A phenylalanine in a loop near the C-terminus sits at the heart of this site on a bacterial RelE/ParE family toxin from a type II toxin-antitoxin system. Around it lie several arginines, a glutamate on a strand, and a helix that presents a histidine and a tyrosine. The binder is an antibody Fv. All structures and changes in binding described here are computed predictions, not measurements.

Target sequence: MTVAWSPRAISHLADLRAYIARDRPTAAGRVANGLLSAVEALAELPNLGRPGRVSGTRELVVPGTPYVIPYRPRGDHLEIIAVFHGR

Starting design: VH: EVQLVQSGAEVKKPGSSVKVSCKASGYDIDDYTMHWVRQAPGQGLEWIGEIEALLDYIKYNQKFKDRATLTVDKSTSTAYMELSSLRSEDTAVYYCARSLINQPPGVLDVWGQGTLVTVSS VL: DIQMTQSPSSVSASVGDRVTITCKASQSIGTDLAWYQQKPGKSPKLLIYKTNYLESGVPSRFSDSGSGTDFTLTISSLQPEDFATYFCQQFNSDPVTFGGGTKVEIK

Structure prediction before any mutation:
């Protein structure tokens, strides 16, 4: 199964990377790459995330980060909906 | 211009409910979390809760969880806070305020003008 | 809940003075703190968050410092428009909590 990032989720990833880079430029790249890698695992394991609050969605909790990634099936691919700070 | 415009002041009797509106303009409400905060006369700020409109995630301060209801009407870009079983100590200015979903979470960068709710017999 | 304790509750100062306001968290919040300014009859206005991230349009005379539990807001040279009440706010943990405020008044 393929994974597709929504325009909204791409924007969220760019924003969080820019925010982290203000203090920790090297860490910003590591966090962004960690999120990308965690999402790649969904292509093989689409049920890896927990059931989401909205019916038909799931949430990937990304270890080592405060981020949660809601996603859903869309025909032949998984759509990455957003990147939330779990706070 | 990004704006949050709230409904007008209200005078309520104890035991009744109030519903305050907060109309958002100049941005997409799905990109932000809407918070509700109140300020009683001569007191500090108290967080009531937040609603995330994209996936309908709602959190309440436990103090208010039994009396407060947060909703969003996406078609009108309007958030609502309803507080039931009003008491005189609920007399306060009620604010809506927004924060980004992801960074920085919970930092309130735009505030409504406030809505005075007075609860008296 | 994380309690935020501000001090002093008020300060009297003159234009040009250096003013320091403190905020203490009941447990570590890292750098997850924001400062707000509120003038009478107005809503709060975001000034600074996460140690020296100034909001757009906020003068450089405003700065903050601290991490963990102890934080300060400093106004390096007080201006007439700076007479207001200042609040700290933690955004580390739910529920969001605010300090009790510090009123900066004309001496």
């Amino acid at each position: 199964m393929t994974v597709a990032w929504s325009p909204r989720a791409i924007s969220h990833l760019a924003d969080l990377r820019a925010y982290i880079a203000r203090d920790r430029p090297t860490a910003a790249g590591r966090v962004a790459n960690g999120l990308l890698s965690a999402v790649e695992a969904l292509a093989e394991l689409p049920n890896l995330g927990r059931p989401g609050r909205v019916s038909g969605t799931r949430e990937l909790v990304v270890p080592g980060t405060p981020y949660v990634i809601p996603y859903r099936p869309r025909g032949d691919h998984l759509e990455i909906i957003a990147v939330f700070h779990g706070r | 211009e990004v704006q949050l415009v709230q409904s007008g002041a209200e005078v309520k009797k104890p035991g009744s409910s109030v519903k305050v509106s907060c109309k958002a303009s100049g941005y997409d409400i799905d990109d932000y979390t809407m918070h509700w905060v109140r300020q009683a006369p001569g007191q500090g700020l108290e967080w009531i809760g937040e609603i995330e409109a994209l996936l309908d995630y709602i959190k309440y301060n436990q103090k208010f969880k039994d009396r407060a209801t947060l909703t969003v009407d996406k078609s009108t870009s309007t958030a609502y806070m309803e507080l039931s079983s009003l008491r005189s100590e609920d007399t306060a200015v009620y604010y809506c305020a927004r924060s980004l979903i992801n960074q920085p979470p919970g930092v309130l960068d735009v505030w409504g003008q406030g809505t005075l709710v007075t609860v008296s017999s | 809940d994380i309690q935020m304790t501000q001090s002093p509750s008020s300060v009297s100062a003159s234009v040009g003075d250096r003013v320091t306001i403190t905020c203490k968290a009941s447990q570590s919040i890292g750098t997850d703190l924001a400062w707000y300014q509120q003038k009478p009859g107005k809503s709060p206005k975001l000034l600074i968050y996460k140690t020296n991230y100034l909001e757009s349009g906020v003068p450089s005379r405003f700065s903050d410092s601290g991490s963990g539990t102890d934080f300060t807001l400093t106004i390096s040279s007080l201006q007439p428009e700076d007479f207001a009440t200042y609040f700290c706010q933690q955004f580390n943990s739910d529920p969001v909590t605010f300090g009790g405020g510090t009123k900066v008044e004309i001496k």

Binder residues are marked HC (heavy chain) or LC (light chain) and numbered sequentially along each chain, while unmarked residues belong to the target. Each trial is compared with the parent, the best design so far.

At the start, HC Glu52, HC Leu55 and HC Tyr57 of CDR-H2 surround Phe84, together with HC Ile101 and HC Asn102 of CDR-H3. Aspartates in CDR-H1 pair with Arg8, and HC Glu50 and LC Asp94 pair with Arg87. The light chain also lies against the helix at Tyr19, Arg22 and Asp23.

Trial 1 makes the swap HC Asn102Thr in CDR-H3, and predicted affinity rises. The asparagine lies against His12 and Phe84 and hydrogen-bonds to the His12 backbone, whereas the threonine rests on the helix at His12 and Asp15. Elsewhere, HC Lys59 and the backbone of HC Pro105 gain hydrogen bonds with Arg87, while HC Gln103 loses its contacts with Leu16 and Tyr67. The short, branched side chain may fit the helix better and let the loop settle differently. This variant becomes the parent.

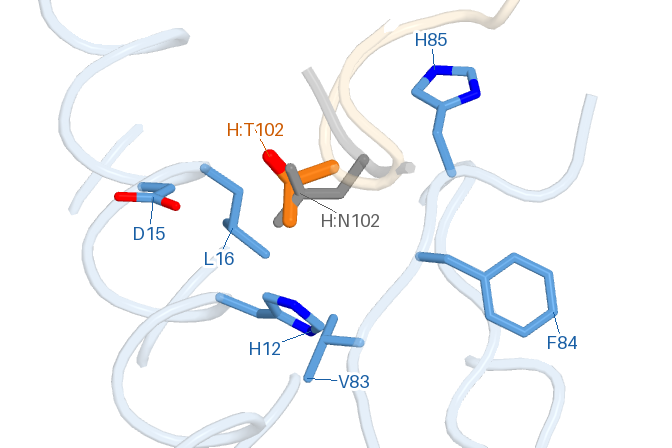
HC Asn102Thr beside His12, Asp15 and Phe84, with the old side chain in gray, the new one in orange and target residues in blue. Each close-up shows one of several predicted models, with close polar atoms joined by dashes; the text goes by what most predictions agree on, which may be fewer bonds.

In trial 2, HC Tyr57Ala in CDR-H2 is expected to give a weaker binder. The tyrosine spans Arg53, Glu59 and Phe84 and forms a hydrogen bond to Glu59. Alanine reaches only Arg53. Removing both the ring and its hydroxyl probably leaves this partly polar, partly hydrophobic patch poorly covered, and the parent is retained.

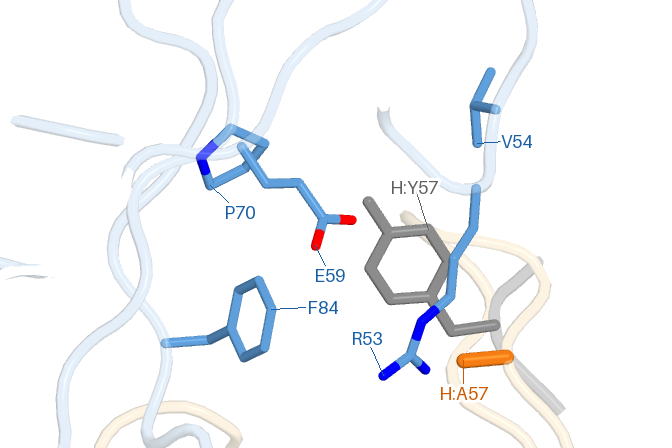
HC Tyr57Ala with Arg53, Glu59 and Phe84.

Trial 3 tests HC Tyr57Asp, and predicted affinity falls. Aspartate stays against Arg53 and forms a salt bridge with it, but gives up Glu59 and Phe84. The charge pair apparently cannot replace what the tyrosine supplies, and the acidic Glu59 may be an unwelcome neighbour for another carboxylate. The swap is dropped.

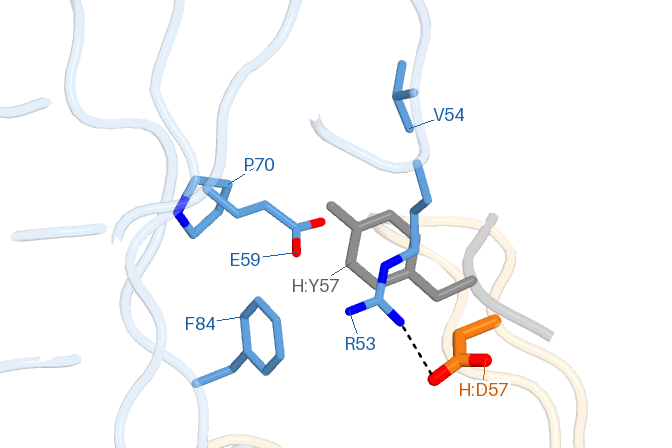
HC Tyr57Asp among Arg53, Glu59 and Phe84.

With HC Tyr57Ser, trial 4 is expected to yield a much weaker binder. Serine hydrogen-bonds to Arg53 but makes none of the ring's packing contacts, and its hydroxyl does not reach Glu59. HC Leu55 also leaves Val54, and LC Asp94 loses its salt bridge to Arg87. This wider loosening may be why serine fares worse than the other short side chains. The parent keeps its tyrosine.

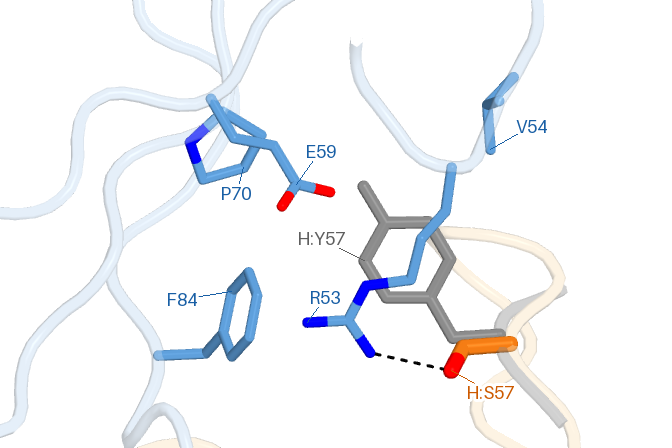
HC Tyr57Ser near Arg53, Val54, Glu59 and Phe84.

Trial 5 introduces HC Gln103Pro in CDR-H3, and predicted affinity falls steeply. The glutamine touches Tyr19, while the proline sits among Leu16, Tyr19, Tyr67 and His85, so the local contacts do not explain the loss. Along the helix, however, HC Asp31 loses its hydrogen bond to His12, HC Ile101 leaves His12, and HC Thr102 leaves Asp15. Proline restricts the backbone and may hold the loop in a shape less suited to that helix. The parent stands.

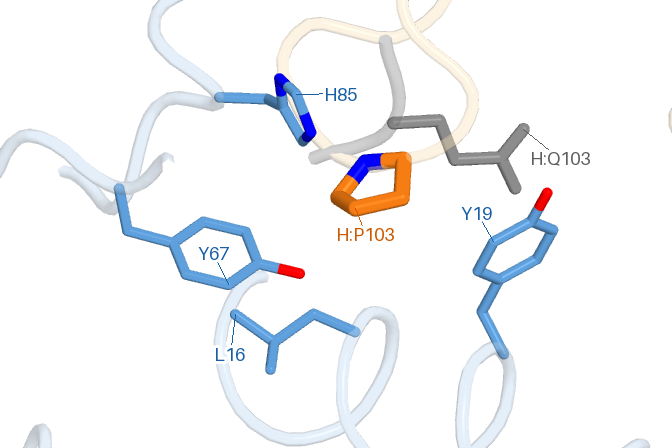
HC Gln103Pro with Leu16, Tyr19, Tyr67 and His85.

In trial 6, HC Leu54Trp in CDR-H2 is expected to make a far weaker binder. Leucine lies against Arg8 and Ile81, and tryptophan keeps only Ile81 despite its size. The hydrogen bond from HC Tyr57 to Glu59 disappears too, which suggests that the bulky indole displaces the loop. The swap is not kept.

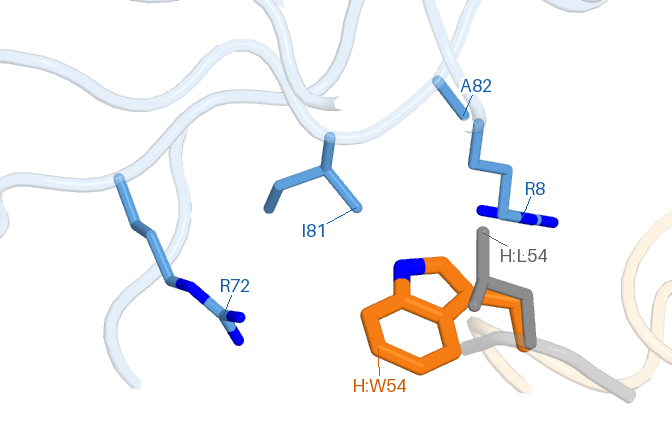
HC Leu54Trp beside Arg8, Arg72, Ile81 and Ala82.

Trial 7 combines LC Lys50Glu in CDR-L2 with LC Asp94Asn in CDR-L3, and predicted affinity falls sharply. In the parent, the lysine rests on Tyr19 and the aspartate forms a salt bridge with Arg87. The variant cannot be placed reliably on the target, so its contacts are unknown. One swap reverses a charge near the acidic Asp23 and the other removes a charge beside Arg87, but their effects cannot be separated. Neither is carried forward.

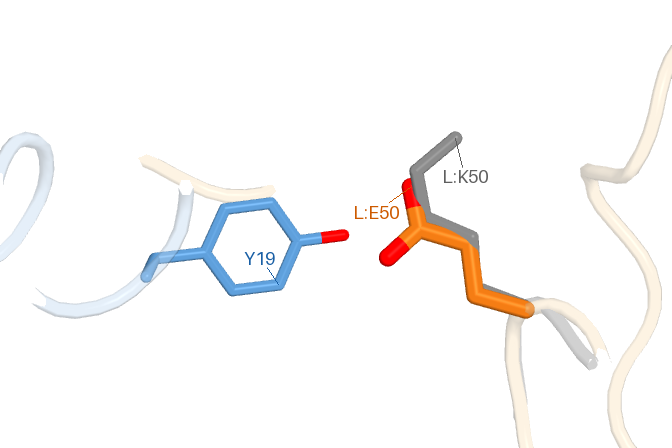
LC Lys50Glu beside Tyr19, with the variant laid onto the parent's pose.

Trial 8 makes the swap LC Asp94Glu, and predicted affinity is essentially unchanged. The longer side chain keeps the negative charge but loses the salt bridge to Arg87 and finds no other lasting contact. The backbone hydrogen bond from HC Pro105 to Arg87 also goes. These links seem to add little, perhaps because water competes for them. The parent remains in place.

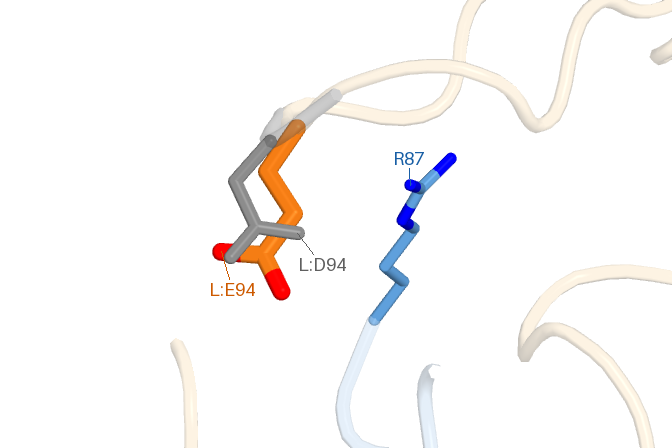
LC Asp94Glu with Arg87.

In trial 9, HC Glu50Tyr in CDR-H2 is expected to produce a weaker binder. In this parent the glutamate only grazes Arg87, and the tyrosine does no more. The differences lie with the neighbours: HC Tyr57 loses its hydrogen bond to Glu59 and its contact with Phe84, and HC Lys59 lets go of the Arg87 backbone. The added ring probably crowds them, and the swap is set aside.

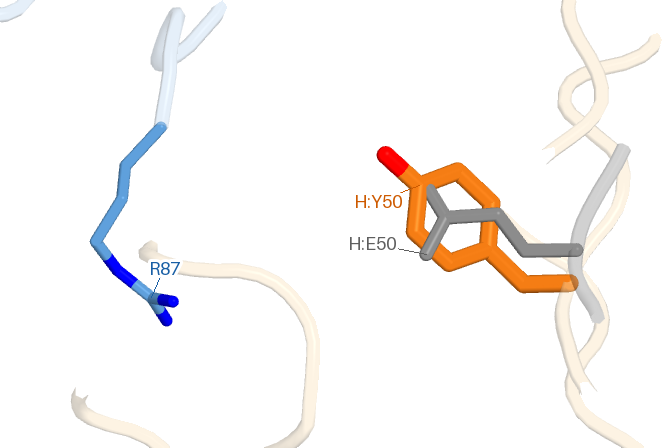
HC Glu50Tyr near Arg87.

Trial 10 tests HC Leu55Met in CDR-H2, and predicted affinity rises. The parent's leucine touches Val54 and Pro70, whereas methionine lies against Thr57, Pro70 and Phe84. Longer, unbranched and flexible, it appears to follow this largely hydrophobic surface as far as the phenylalanine without disturbing nearby contacts. The variant becomes the parent and carries HC Asn102Thr with it.

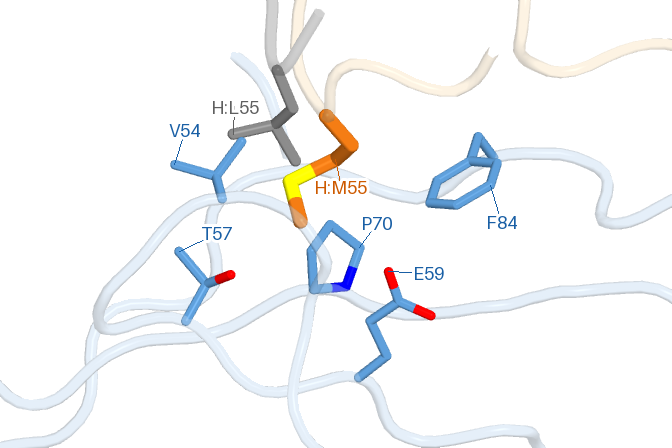
HC Leu55Met among Val54, Thr57, Pro70 and Phe84.

Trial 11 pairs HC Tyr57Phe with LC Tyr53Val in CDR-L2, and the result is expected to be a much weaker binder. Phenylalanine stays on Arg53, but it has no hydroxyl to offer Glu59 and no longer touches that residue or Phe84. In the light chain, valine keeps Arg22 but gives up Tyr19 and Asp23, including the hydrogen bond to the latter. HC Leu54 also leaves Ile81, and the HC Asp56 backbone loses its hydrogen bond to Arg53. Each swap breaks a link between a tyrosine and a carboxylate, so either or both could be responsible. Both are discarded.

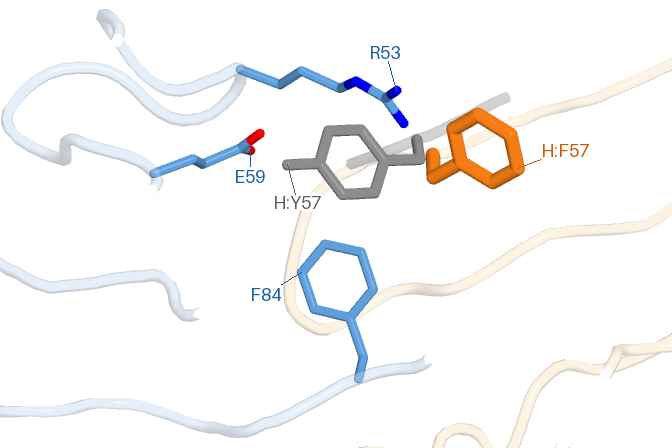
HC Tyr57Phe with Arg53, Glu59 and Phe84.

With HC Gly106Asn in CDR-H3, predicted affinity falls in trial 12. Glycine has no lasting contact with the target, while asparagine lies against Arg87 and hydrogen-bonds to it. The loop's contacts shift in response: HC Pro105 moves from Arg87 to His85, HC Pro104 leaves His85, and HC Gln103 gains a hydrogen bond to Tyr67. Farther away, HC Asp30 loses its salt bridge to Arg8. The rearrangement may cost more than the new bonds return, so the glycine stays.

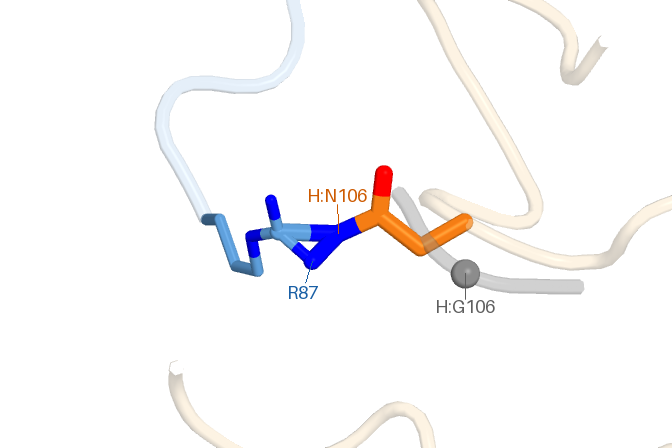
HC Gly106Asn beside Arg87.

Trial 13 applies HC Gln103Pro to the parent that now carries HC Met55, and the variant is expected to be a weaker binder. Proline again adds Leu16, Tyr67 and His85 to the glutamine's contact with Tyr19, and HC Asp31 again loses its hydrogen bond to His12. CDR-H2 gains some contacts, but HC Asp30 parts from Arg8 and HC Pro104 from His85. The penalty is smaller than before, yet its recurrence suggests that a rigid backbone is unsuitable here. The parent is unchanged.

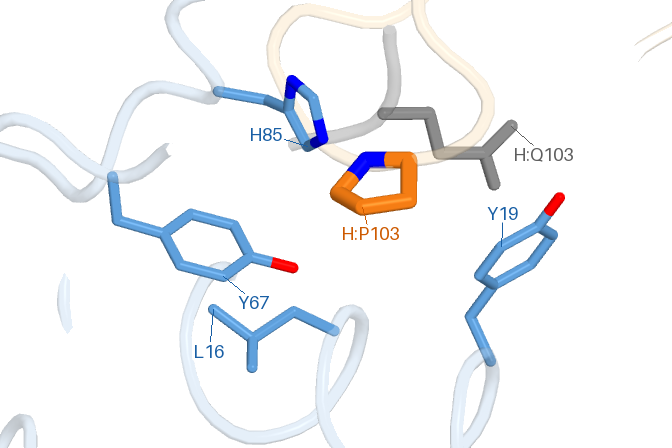
HC Gln103Pro amid Leu16, Tyr19, Tyr67 and His85.

Trial 14 makes the swap HC Lys59Gln in CDR-H2, and predicted affinity falls. The lysine only brushes Arg87 in this parent, and the glutamine has no persistent contact. Removing a positive charge near an arginine might seem helpful, but HC Tyr57 loses its hold on Glu59 and the HC Asp56 backbone loses its hydrogen bond to Arg53. The lysine may help to position the loop, and it is retained.

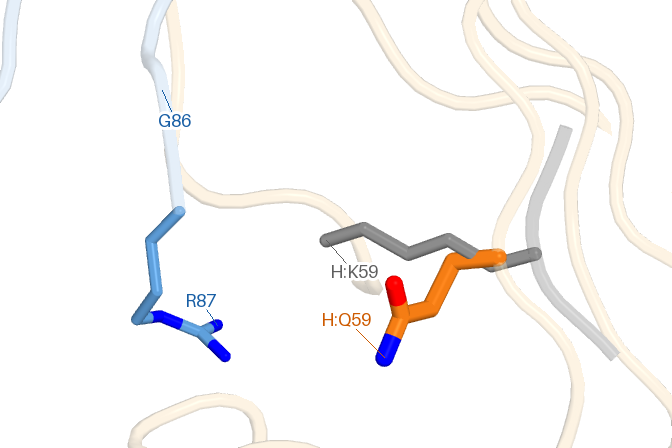
HC Lys59Gln near Gly86 and Arg87.

Trial 15 combines HC Glu52Gln in CDR-H2 with HC Leu100Arg in CDR-H3, and the variant is expected to be a stronger binder. The parent's glutamate makes no stable contact, whereas the glutamine settles against Phe84. Neither leucine nor arginine at HC position 100 engages the target consistently. HC Tyr57 gains a hydrogen bond to Arg50, HC Met55 exchanges Thr57 for Glu59, and HC Leu54 leaves Ile81. A neutral amide is plausibly easier to bury beside an aromatic ring than a carboxylate, but the arginine could act indirectly, so the credit belongs to the pair. Both swaps enter the parent.

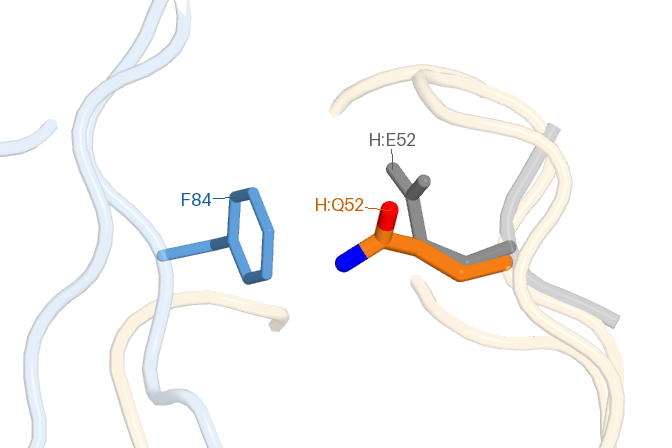
HC Glu52Gln with Phe84.

Trial 16 tests HC Pro104Ser in CDR-H3, and predicted affinity falls. Proline rests against the rings of Tyr19 and His85, and serine replaces that packing with a hydrogen bond to Tyr19. HC Glu50 gains a salt bridge to Arg87, but the positive HC Lys59 comes close to the same arginine. The links from HC Asp30 to Arg8 and from HC Tyr57 to Arg50 are lost. At this position, proline's nonpolar ring and stiffness seem to suit the site, and the swap is not adopted.

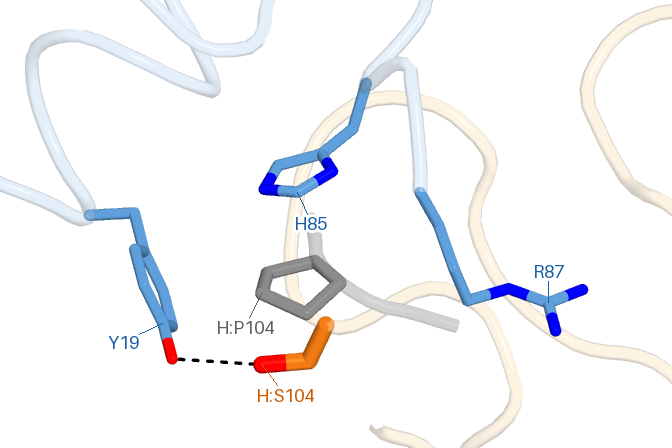
HC Pro104Ser beside Tyr19, His85 and Arg87.

The best design is that of trial 15, which carries HC Glu52Gln, HC Leu55Met, HC Leu100Arg and HC Asn102Thr with the original light chain. It is expected to be a much stronger binder than the starting design, and its interface is predicted with confidence.

Final design: VH: EVQLVQSGAEVKKPGSSVKVSCKASGYDIDDYTMHWVRQAPGQGLEWIGEIQALMDYIKYNQKFKDRATLTVDKSTSTAYMELSSLRSEDTAVYYCARSRITQPPGVLDVWGQGTLVTVSS VL: DIQMTQSPSSVSASVGDRVTITCKASQSIGTDLAWYQQKPGKSPKLLIYKTNYLESGVPSRFSDSGSGTDFTLTISSLQPEDFATYFCQQFNSDPVTFGGGTKVEIK

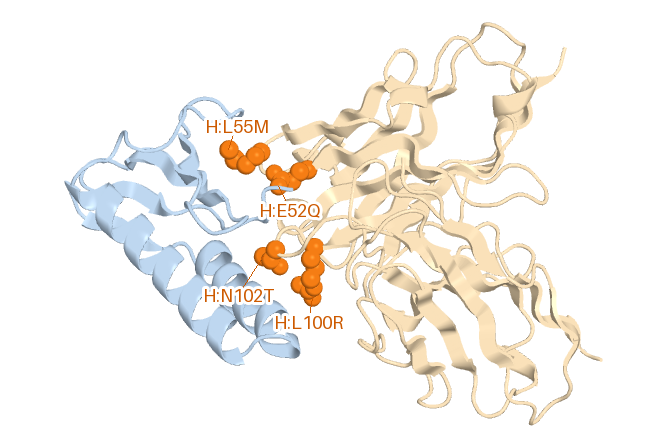
The whole final complex, with the target in pale blue, the binder in pale orange and side chains that differ from the start as orange spheres.

Against this target, the predictions favor uncharged side chains around Phe84: a flexible hydrophobic methionine at HC 55, isoleucine at HC 101, and glutamine at HC 52, the last tested only alongside HC Arg100. The best-supported preference is for tyrosine at HC 57, which covers Arg53 and Phe84 while hydrogen-bonding to Glu59 and Arg50. Every variant seen to lose the bond to Glu59 has lower predicted affinity, even when the swap lies elsewhere.

Along the helix, the favored design places CDR-H1 aspartates against Arg8 and His12, a compact threonine at HC 102 against His12 and Asp15, and proline at HC 104 against Tyr19 and the nearby His85. LC Lys50 and LC Tyr53 complement Asp23, though neither is tested alone. Arg87 is held largely through backbone hydrogen bonds and HC Pro105, and its salt bridge to LC Asp94 appears dispensable.

The predictions disfavor short side chains at HC 57, bulky aromatics at HC 50 and HC 54, proline at HC 103, and the swaps tried at HC Lys59 and HC Gly106. Added local contacts do not raise predicted affinity reliably, so a swap is best judged by what it preserves across the whole interface as well as by what it gains.